# Mutating a minibinder against an Xre family transcriptional regulator

The target is a DNA-binding Xre family transcriptional regulator from Acetobacteroides.

Target sequence: MLKLNLHRILTLRGIENPYSHLRSKGYQRHKITNLMQGKNATVNLEELEYLCEAYGCTPNDLLEWTPSKKNENNESHPLQPLRRSKMPVSIYKIIETLPPDRLEELERYILEKDGK

Starting minibinder sequence: HSSEEAERLIREIEELFEEIVELYRRIKASPKFSRAQKKLALADVIIFRIEFDEIKKRAGGKGSVEELRRFKEKAERLKRELRRMLEAAERSQ

Predicted complex (target, then binder):
């Protein structure tokens, strides 16, 4: 499924309260939910251009593809470039829940290793 | 030939990863970024490294050049994302 992931971009830009931020921009509640959750999202091209300008991104940064079960192993699928992760576990969830000392350990092990 | 292309792509992705790590270290060291920003950036870099290690295990197989080209595009996107984080923080000054 292809979806909008505006929440991720707003987080990357340091916006602590994305909902309140978008309300201050004039978005109605149901529109914010659609833009942030990606469910039944509708965005016209003018709105897409605005979002890219306002938050310094491209349409490919806002769109995320999660393959259906039949497409999980289809490496030639044209939407593969929009697939953010192939892993069955959520690294984002793991990073959110690790204690700080374990997080720094993981970071050092993964990022400072040059050899395999 | 395709073996030479796969090896070149791996080297190019390794160079991109070095740049990505440098950008991440700048983000981590800066007081301008929140914990949420730093954690999201870290998660993206960890995902990239794990997937790169997996792709390298398949290097030389059928379709590996196409997979490496797509992965290089993902690496370039991650590099741009991290660079844009840093640029946005500089503009808020």
């Amino acid at each position: 499924m292809l979806k909008l992931n505006l929440h991720r971009i707003l987080t990357l830009r340091g916006i602590e309260n994305p909902y309140s931020h978008l309300r201050s921009k004039g978005y109605q509640r149901h529109k914010i939910t659609n833009l942030m959750q990606g469910k039944n999202a509708t965005v016209n091209l003018e709105e897409l251009e605005y979002l890219c300008e306002a938050y310094g991104c491209t349409p490919n940064d806002l769109l995320e593809w999660t393959p259906s079960k039949k497409n999980e192993n289809n490496e030639s699928h044209p939407l593969q470039p929009l697939r953010r992760s192939k892993m069955p576990v959520s690294i984002y969830k793991i990073i959110e829940t690790l204690p700080p000392d374990r997080l720094e350990e993981l970071e050092r092990y993964i990022l400072e290793k040059d050899g395999k | 030939h395709s073996s030479e292309e796969a090896e070149r792509l791996i080297r190019e992705i390794e160079e991109l990863f070095e740049e990505i790590v440098e950008l991440y270290r700048r983000i981590k060291a800066s007081p301008k970024f929140s914990r949420a920003q730093k954690k999201l950036a870290l998660a993206d870099v960890i995902i990239f490294r794990i997937e790169f290690d997996e792709i390298k295990k398949r290097a030389g197989g059928k379709g590996s050049v196409e997979e490496l080209r797509r992965f290089k595009e993902k690496a370039e996107r991650l590099k741009r994302e991290l660079r844009r984080m840093l640029e946005a923080a500089e503009r808020s000054q």

All structures and binding outcomes here are computer predictions, not laboratory measurements.

## 1. Candidate R77M

R77M, in the binder's third helix, ranks better than the starting design and becomes the baseline. The original arginine hydrogen-bonds to the backbone of target Asn60 and Pro81, but it also brings a positive charge close to target Arg84. Methionine gives up those bonds and lies against Asn60, Pro81 and Leu82. Relieving the repulsion while offering a nonpolar surface to proline and leucine probably outweighs the lost bonds.

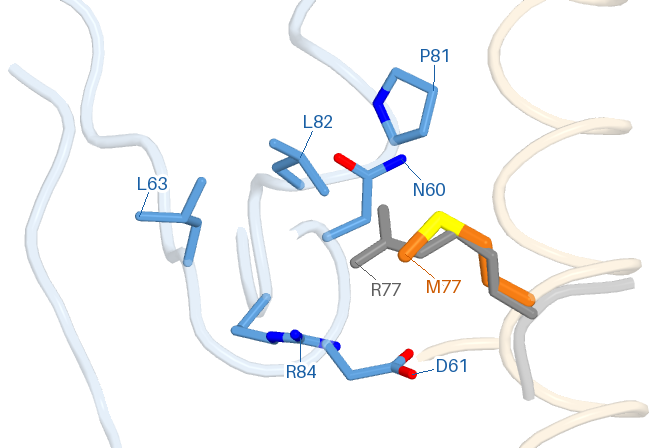
R77M is shown near target Asn60, Pro81, Leu82 and Arg84, with the old side chain gray, the new one orange and target residues blue. Dashes in these pictures mark polar contacts in a single prediction; the text counts only contacts that most of the models share.

## 2. Candidate R25M/D44Q/R58G/M85W

Spread over all three helices, R25M/D44Q/R58G/M85W ranks far worse, and the baseline stays. The candidate has no reliably predicted placement on the target, so only the old contacts offer clues. Binder Asp44 forms a salt bridge with target Arg8, which neutral glutamine cannot reproduce. Binder Met85 rests on target Leu12, where tryptophan may be too bulky. Glycine at 58 could also loosen the second helix. Any of these may contribute.

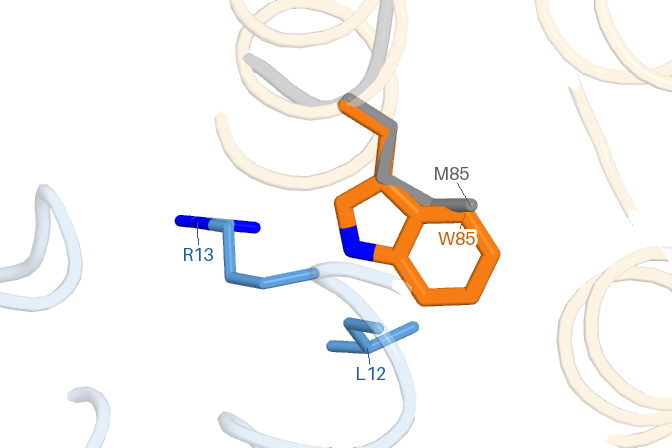
M85W is shown beside target Leu12 and Arg13, with the candidate overlaid on the earlier design's pose.

## 3. Candidate K56G

K56G, in the second helix, leaves the ranking about where it was and is not kept. Neither lysine nor glycine makes a lasting contact with the target from here. Elsewhere, binder Arg70 reaches target His77 while binder Val45 leaves target Leu111, with no evident net effect.

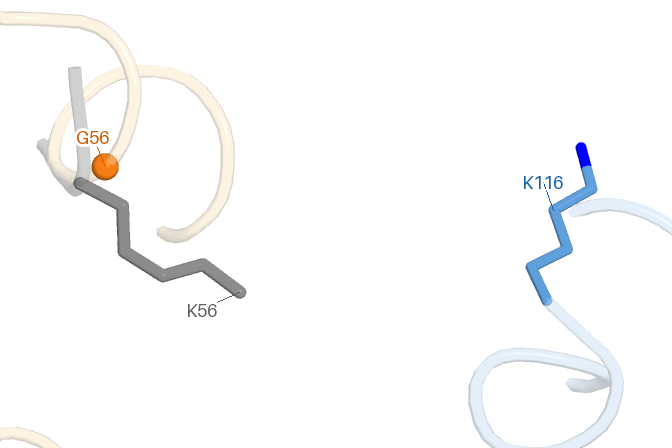
K56G is shown with target Lys116.

## 4. Candidate L40Y/R70H/E73I/A88I

The combination L40Y/R70H/E73I/A88I ranks better and is adopted as the baseline. In the binder's second helix, Tyr40 retains leucine's contacts with target Arg8, Thr11 and Tyr92 but lets go of Leu12. In the third helix, His70 stays against target Ser76, Gln80 and Pro81, loses Pro78, and moves its backbone-directed hydrogen bond from Ser76 to Glu75.

Binder Ile73 meets target Pro81 as glutamate did, now with a nonpolar side chain suited to the proline ring. Binder Ile88 reaches target Arg13, whereas alanine had no stable partner. Added hydrophobic surface is a plausible source of the gain, but no single mutation can take the credit.

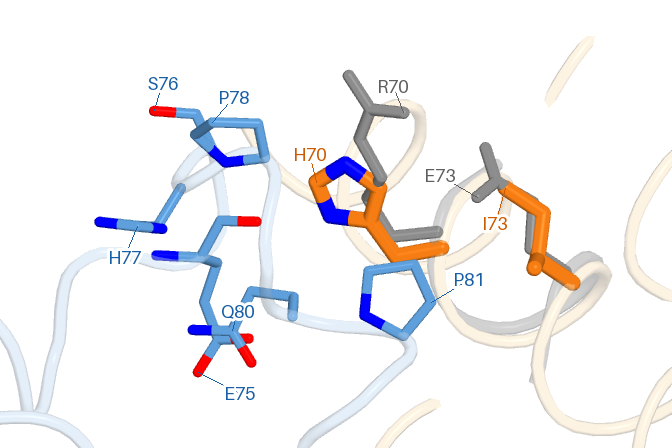
R70H and E73I are shown along the target loop from Glu75 to Pro81.

## 5. Candidate I47E

With I47E in the second helix, the design ranks worse, so isoleucine is retained. Binder Ile47 nestles among target Ser85, Met87, Ile91 and Tyr92. Glutamate keeps Met87 and Ile91 and adds a hydrogen bond to the Ile91 backbone, but loses the other two partners. The bond from binder Asp44 to target Tyr92 also disappears. A carboxylate is costly to strip of water, and this largely hydrophobic site probably cannot repay that cost.

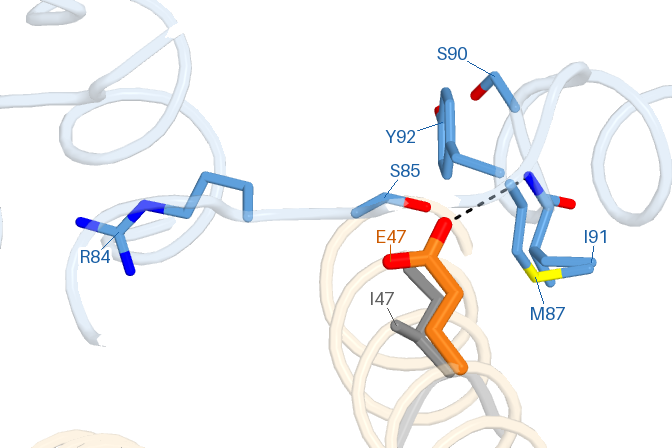
I47E is shown among target Ser85, Met87, Ile91 and Tyr92.

## 6. Candidate M77F

M77F ranks about level with the baseline, which keeps its methionine. In the baseline, binder Met77 touches target Asn60 and Leu82, while phenylalanine touches Asn60 and Pro81. Both avoid placing a positive charge beside target Arg84, suggesting that nonpolar character matters more here than exact shape.

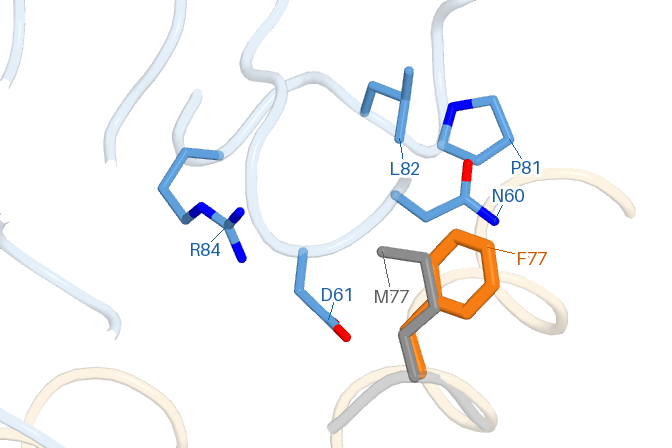
M77F is shown near target Asn60, Pro81 and Leu82.

## 7. Candidate A36K/D44E

Both in the second helix, A36K/D44E together rank better and form the new baseline. Binder Lys36 settles against target Thr11, which alanine only grazed. Binder Glu44 preserves what aspartate did: a salt bridge to target Arg8, plus a hydrogen bond and close contact with Tyr92. Nearby, binder Lys39 gains target Leu103, though a few other contacts lapse.

The longer lysine may cover more surface, and glutamate generally suits a helix better than aspartate while carrying the same charge. Their separate contributions are unknown.

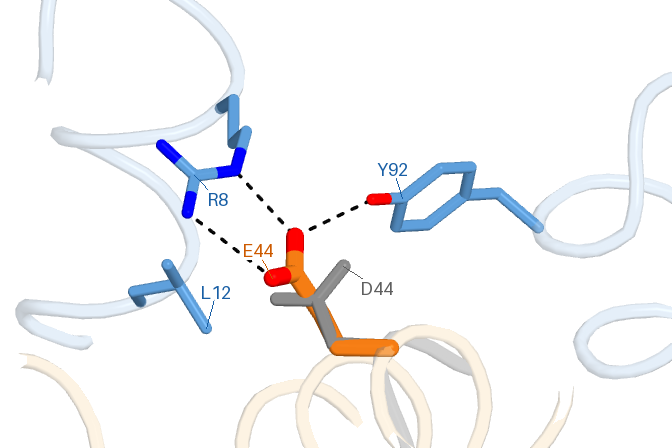
D44E is shown with target Arg8, Leu12 and Tyr92.

## 8. Candidate R84M

R84M, in the third helix, makes no real difference to the ranking and is set aside. Binder Arg84 touches target Gly56 and hydrogen-bonds to its backbone, but sits near the like-charged target Arg13. Methionine only brushes these residues, and binder Arg80 picks up a salt bridge with target Asp61. Gains and losses may cancel. Unlike methionine at 77, this one finds no substantial surface to lie against.

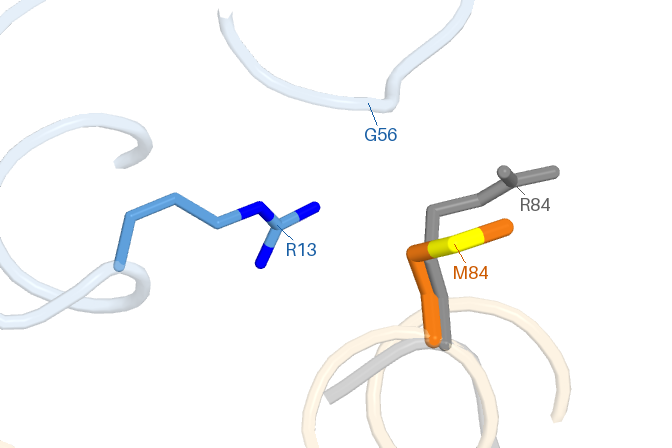
R84M is shown beside target Arg13 and Gly56.

## 9. Candidate R49L/H70I/I73V/E81V

R49L/H70I/I73V/E81V ranks worse, leaving the baseline in place. In the binder's second helix, Leu49 still touches target Ile110 but cannot make arginine's hydrogen bond to its backbone. In the third, Ile70 loses target Ser76 and the bond to the Glu75 backbone, while Val73 remains on target Pro81.

Binder Glu81 had rested on target Leu12 and formed a salt bridge with Arg13, despite the nearby negative charge of Asp61. Valine hardly reaches that surface. Losing several polar interactions without gaining nonpolar partners probably explains the decline, though the mutations cannot be judged separately.

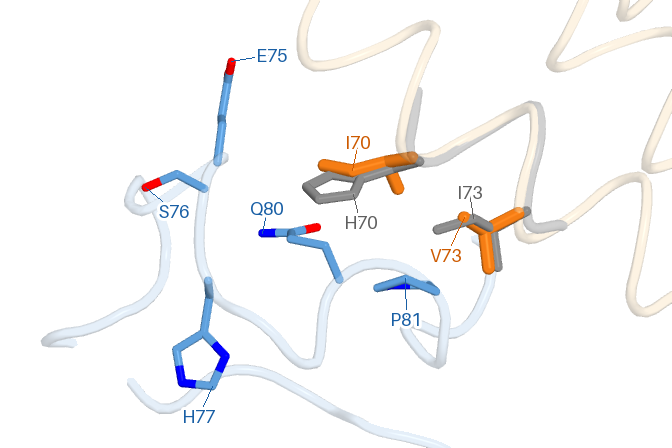
H70I and I73V are shown with target Glu75, Ser76, Gln80 and Pro81.

## 10. Candidate H70Q

H70Q ranks much the same as the baseline, and histidine stays. Glutamine at this third-helix position maintains contact with target Ser76, Gln80 and Pro81 but lacks the hydrogen bond to the Glu75 backbone. That bond therefore looks dispensable, at least while the side chain still covers the loop.

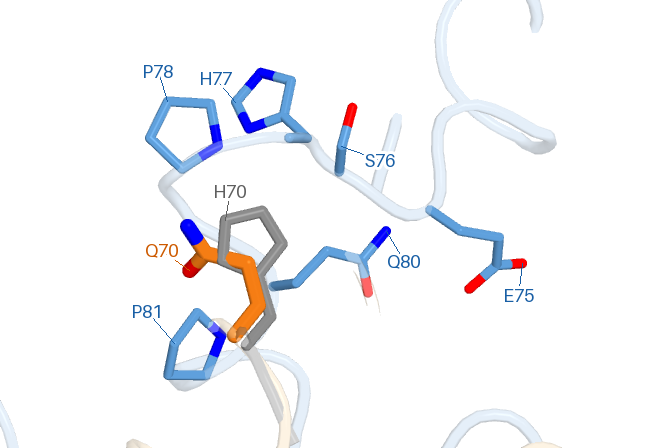
H70Q is shown next to target Glu75, Ser76, Gln80 and Pro81.

## 11. Candidate R35E/R49A

The ranking is essentially unchanged by R35E/R49A, and neither second-helix mutation is carried forward. Binder Arg35 only skims target Pro100, so reversing its charge disturbs little. Binder Ala49 gives up arginine's hydrogen bond to the target Ile110 backbone and most of the contact with that residue. Both positions appear peripheral, which also makes the loss of Arg49 a less likely cause of candidate 9's decline.

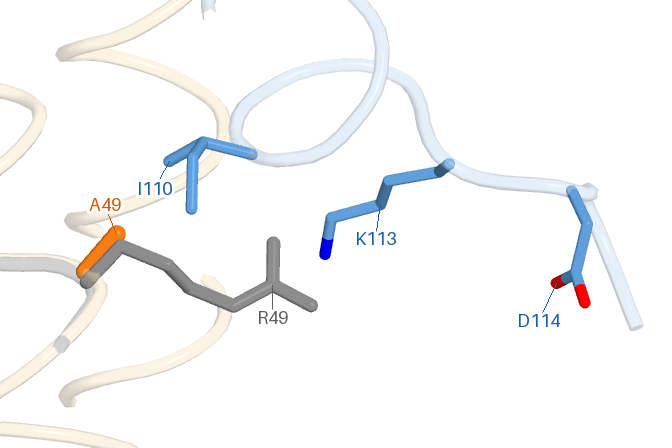
R49A is shown near target Ile110, Lys113 and Asp114.

## 12. Candidate R25K

R25K, in the first helix, ranks neither better nor worse and is not retained. Arginine has only a glancing contact with target Leu111, and lysine has no persistent one. The swap conserves charge at a position that seems to contribute little.

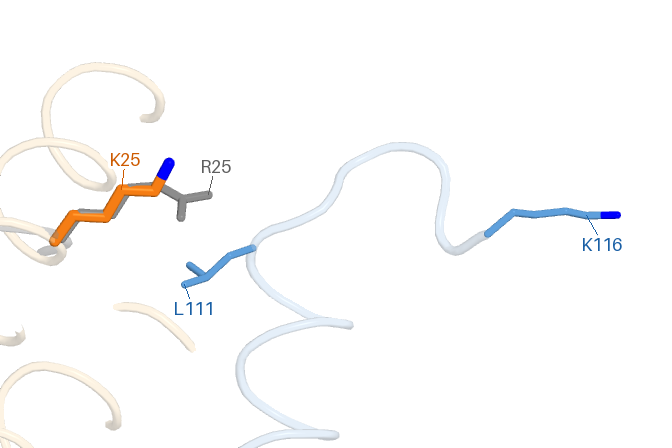
R25K is shown with target Leu111 and Lys116.

## 13. Candidate K74E

Reversing a third-helix charge with K74E gives a design that ranks worse, so the baseline holds. Binder Lys74 lies against target Pro81 and hydrogen-bonds to the backbone of Arg83. Glutamate scarcely reaches either. An acid might seem a good match for an arginine, but the partner here is the backbone. Lysine can donate a hydrogen bond to a carbonyl, which the shorter, negatively charged glutamate cannot.

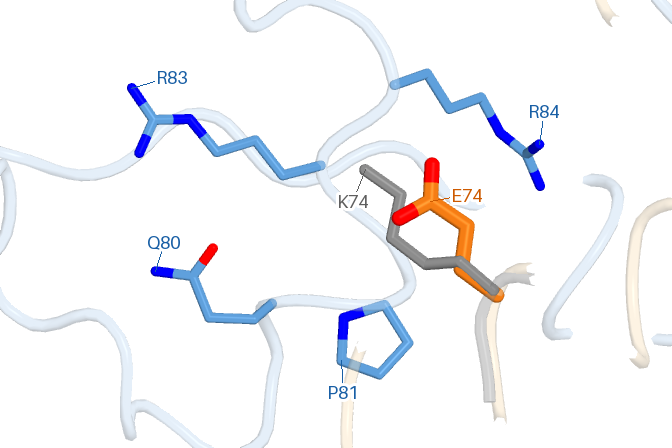
K74E is shown beside target Pro81, Arg83 and Arg84.

## 14. Candidate Y40H/E44L/E66Q/M85S

Y40H/E44L/E66Q/M85S ranks far worse and is discarded. In the binder's second helix, His40 touches target Thr11 and Leu12 but loses tyrosine's contacts with Tyr92 and Glu96. Binder Leu44 also turns to target Leu12, giving up the Arg8 salt bridge and its hold on Tyr92. In the third helix, Gln66 stays on target Ser76, and Ser85 trades methionine's contact with target Leu12 for a hydrogen bond to Arg13.

Weakening the grip on target Arg8 and Tyr92 is a likely cause. Candidate 2 also removed the acid at 44, but both candidates replaced binder Met85 too, so neither isolates the effect.

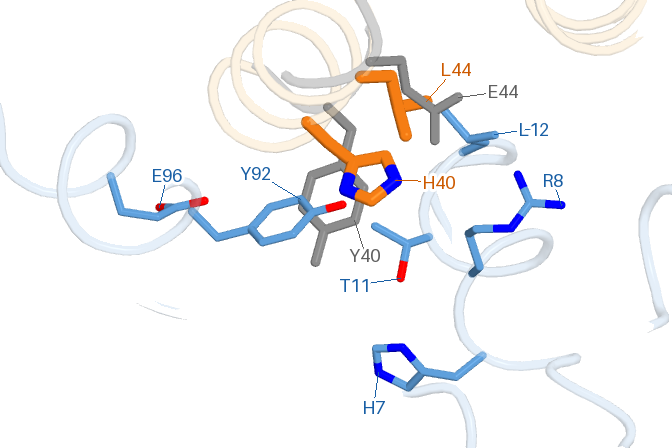
Y40H and E44L are shown among target Arg8, Thr11, Leu12, Tyr92 and Glu96.

## 15. Candidate I46V

Trimming a second-helix side chain with I46V yields roughly the same ranking, and isoleucine remains. Binder Ile46 sits among target Ile91, Ile95, Leu106 and Ile110. Valine loses Leu106 but keeps the rest. This hydrophobic patch apparently tolerates a slightly smaller side chain of the same chemistry.

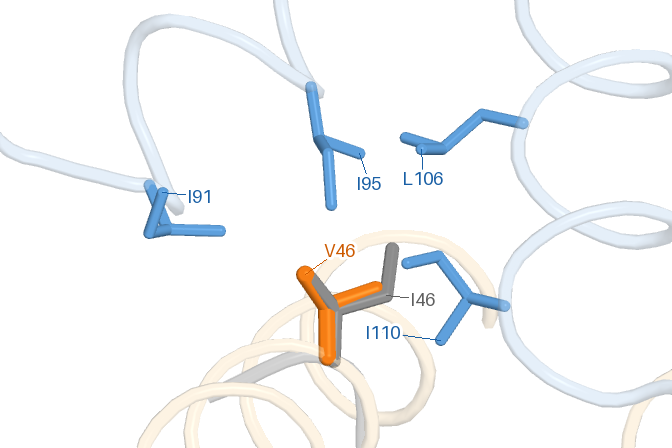
I46V is shown among target Ile91, Ile95, Leu106 and Ile110.

## 16. Candidate A43L/E67N

The pair A43L/E67N ranks worse than the baseline and is dropped. In the binder's second helix, Ala43 fits against target Ile91 and Tyr92. Leucine contacts Ile95 and Glu96 instead, and the neighboring binder residues Tyr40 and Glu44 no longer rest on target Tyr92. This suggests that extra bulk wedges a close fit apart.

In the third helix, Asn67 removes a repulsion with target Glu75 but reduces the salt bridge with target Lys86 to a hydrogen bond. Either mutation could account for the result.

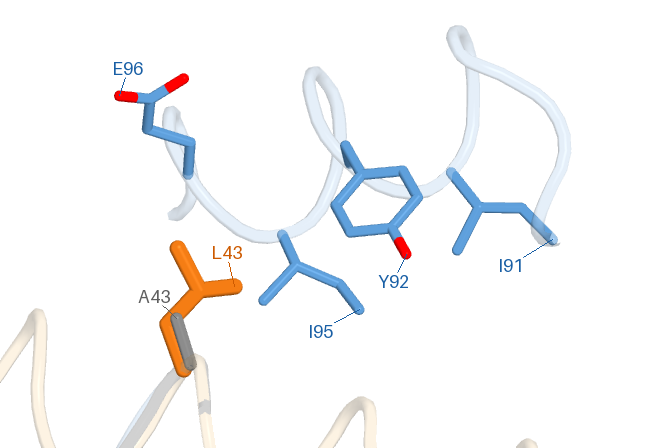
A43L is shown with target Ile91, Tyr92, Ile95 and Glu96.

## 17. Candidate K28R/R35A/Y40P/K74D

K28R/R35A/Y40P/K74D ranks far worse, and the baseline is kept. No dependable arrangement of the complex emerges, so the new contacts are unknown. Proline at 40 removes the ring that meets target Thr11, Tyr92 and Glu96, and may distort the binder's second helix. Aspartate at 74 repeats the charge reversal that hurt candidate 13.

The other mutations look milder. Arginine at 28 keeps the charge that pairs with target Glu107, and binder Arg35 had little contact to lose.

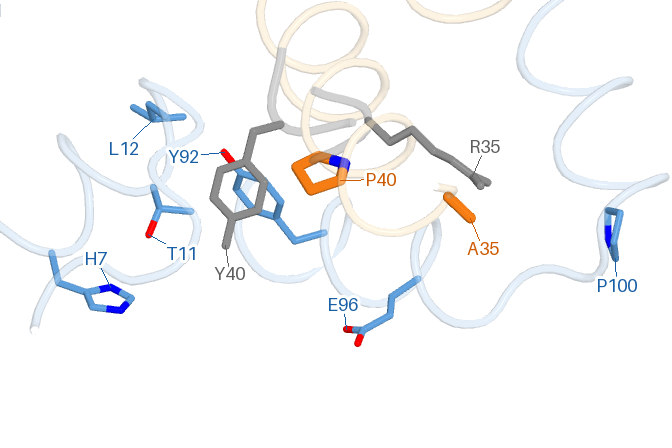
Y40P and R35A are shown near target Thr11, Tyr92, Glu96 and Pro100.

## 18. Candidate Q37T/K39I

With Q37T/K39I in the second helix, the design ranks worse, and neither mutation is kept. Binder Gln37 hydrogen-bonds to the target Leu12 backbone and touches Gly14. The shorter threonine bonds to the Thr11 backbone and touches Leu12 instead.

Binder Lys39 stretches across target Ile95 and Leu103 and bonds to the Glu96 backbone. Isoleucine contacts Ile95 and Glu96 but loses both Leu103 and the bond. Reduced reach at either position may be responsible.

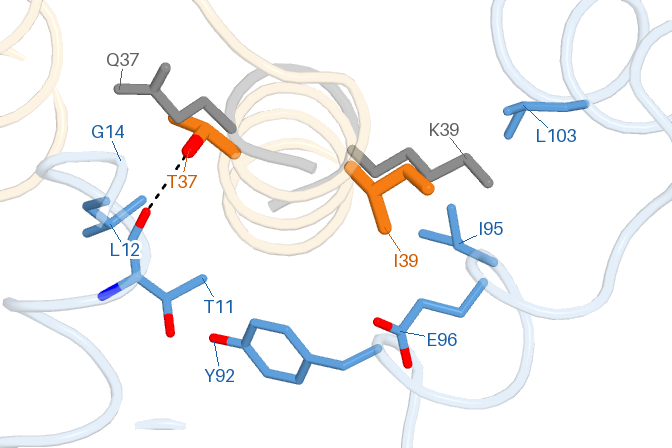
Q37T and K39I are shown with target Thr11, Leu12, Gly14, Ile95, Glu96 and Leu103.

## The final design

The best design overall is candidate 7, carrying A36K/L40Y/D44E/R70H/E73I/R77M/A88I. It ranks far better than the start in predicted binding, and its interface is modelled with confidence.

Final minibinder sequence: HSSEEAERLIREIEELFEEIVELYRRIKASPKFSRKQKKYALAEVIIFRIEFDEIKKRAGGKGSVEELRHFKIKAEMLKRELRRMLEIAERSQ

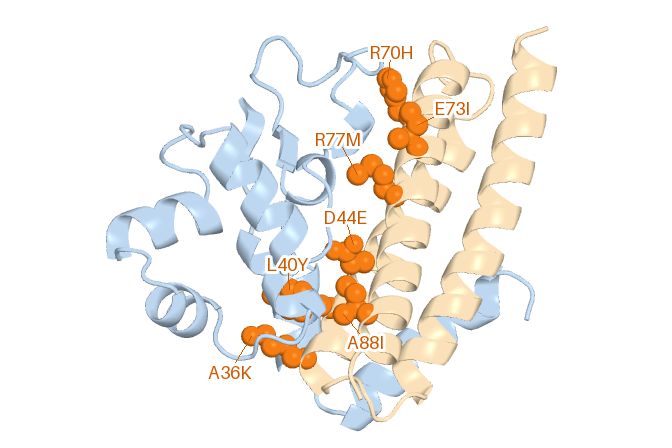
The final complex is shown with the target pale blue, the binder pale orange and the side chains that differ from the start as orange spheres.

## What the predictions favor against this target

The binder's second helix supplies the center of the interface. The predictions favor hydrophobic side chains at binder positions 46 and 47, facing the target surface formed by Met87, Ile91, Tyr92, Ile95 and Ile110. Valine is tolerated at 46, but glutamate at 47 is disfavored. Candidates with several mutations suggest keeping a small residue at 43, an acid at 44 for target Arg8 and Tyr92, tyrosine at 40, and long polar side chains at 36, 37 and 39.

Along the binder's third helix, the clearest preferences are methionine or phenylalanine at 77 and lysine over an acid at 74. Histidine and glutamine serve equally at 70. Isoleucines at 73 and 88 belong to an improved combination, while Glu67, Glu81 and Met85 were replaced only in candidates that ranked worse. In the first helix, binder Tyr24 and Lys28 hold target Glu107, though neither was tested alone.

Binder positions 25, 35, 49, 56 and 84 accept the substitutions made in the neutral candidates with little predicted effect. The main things to avoid are a charge in the hydrophobic patch, a positive side chain at 77 beside target Arg84, and probably extra bulk or proline where the second helix fits closely against target Tyr92.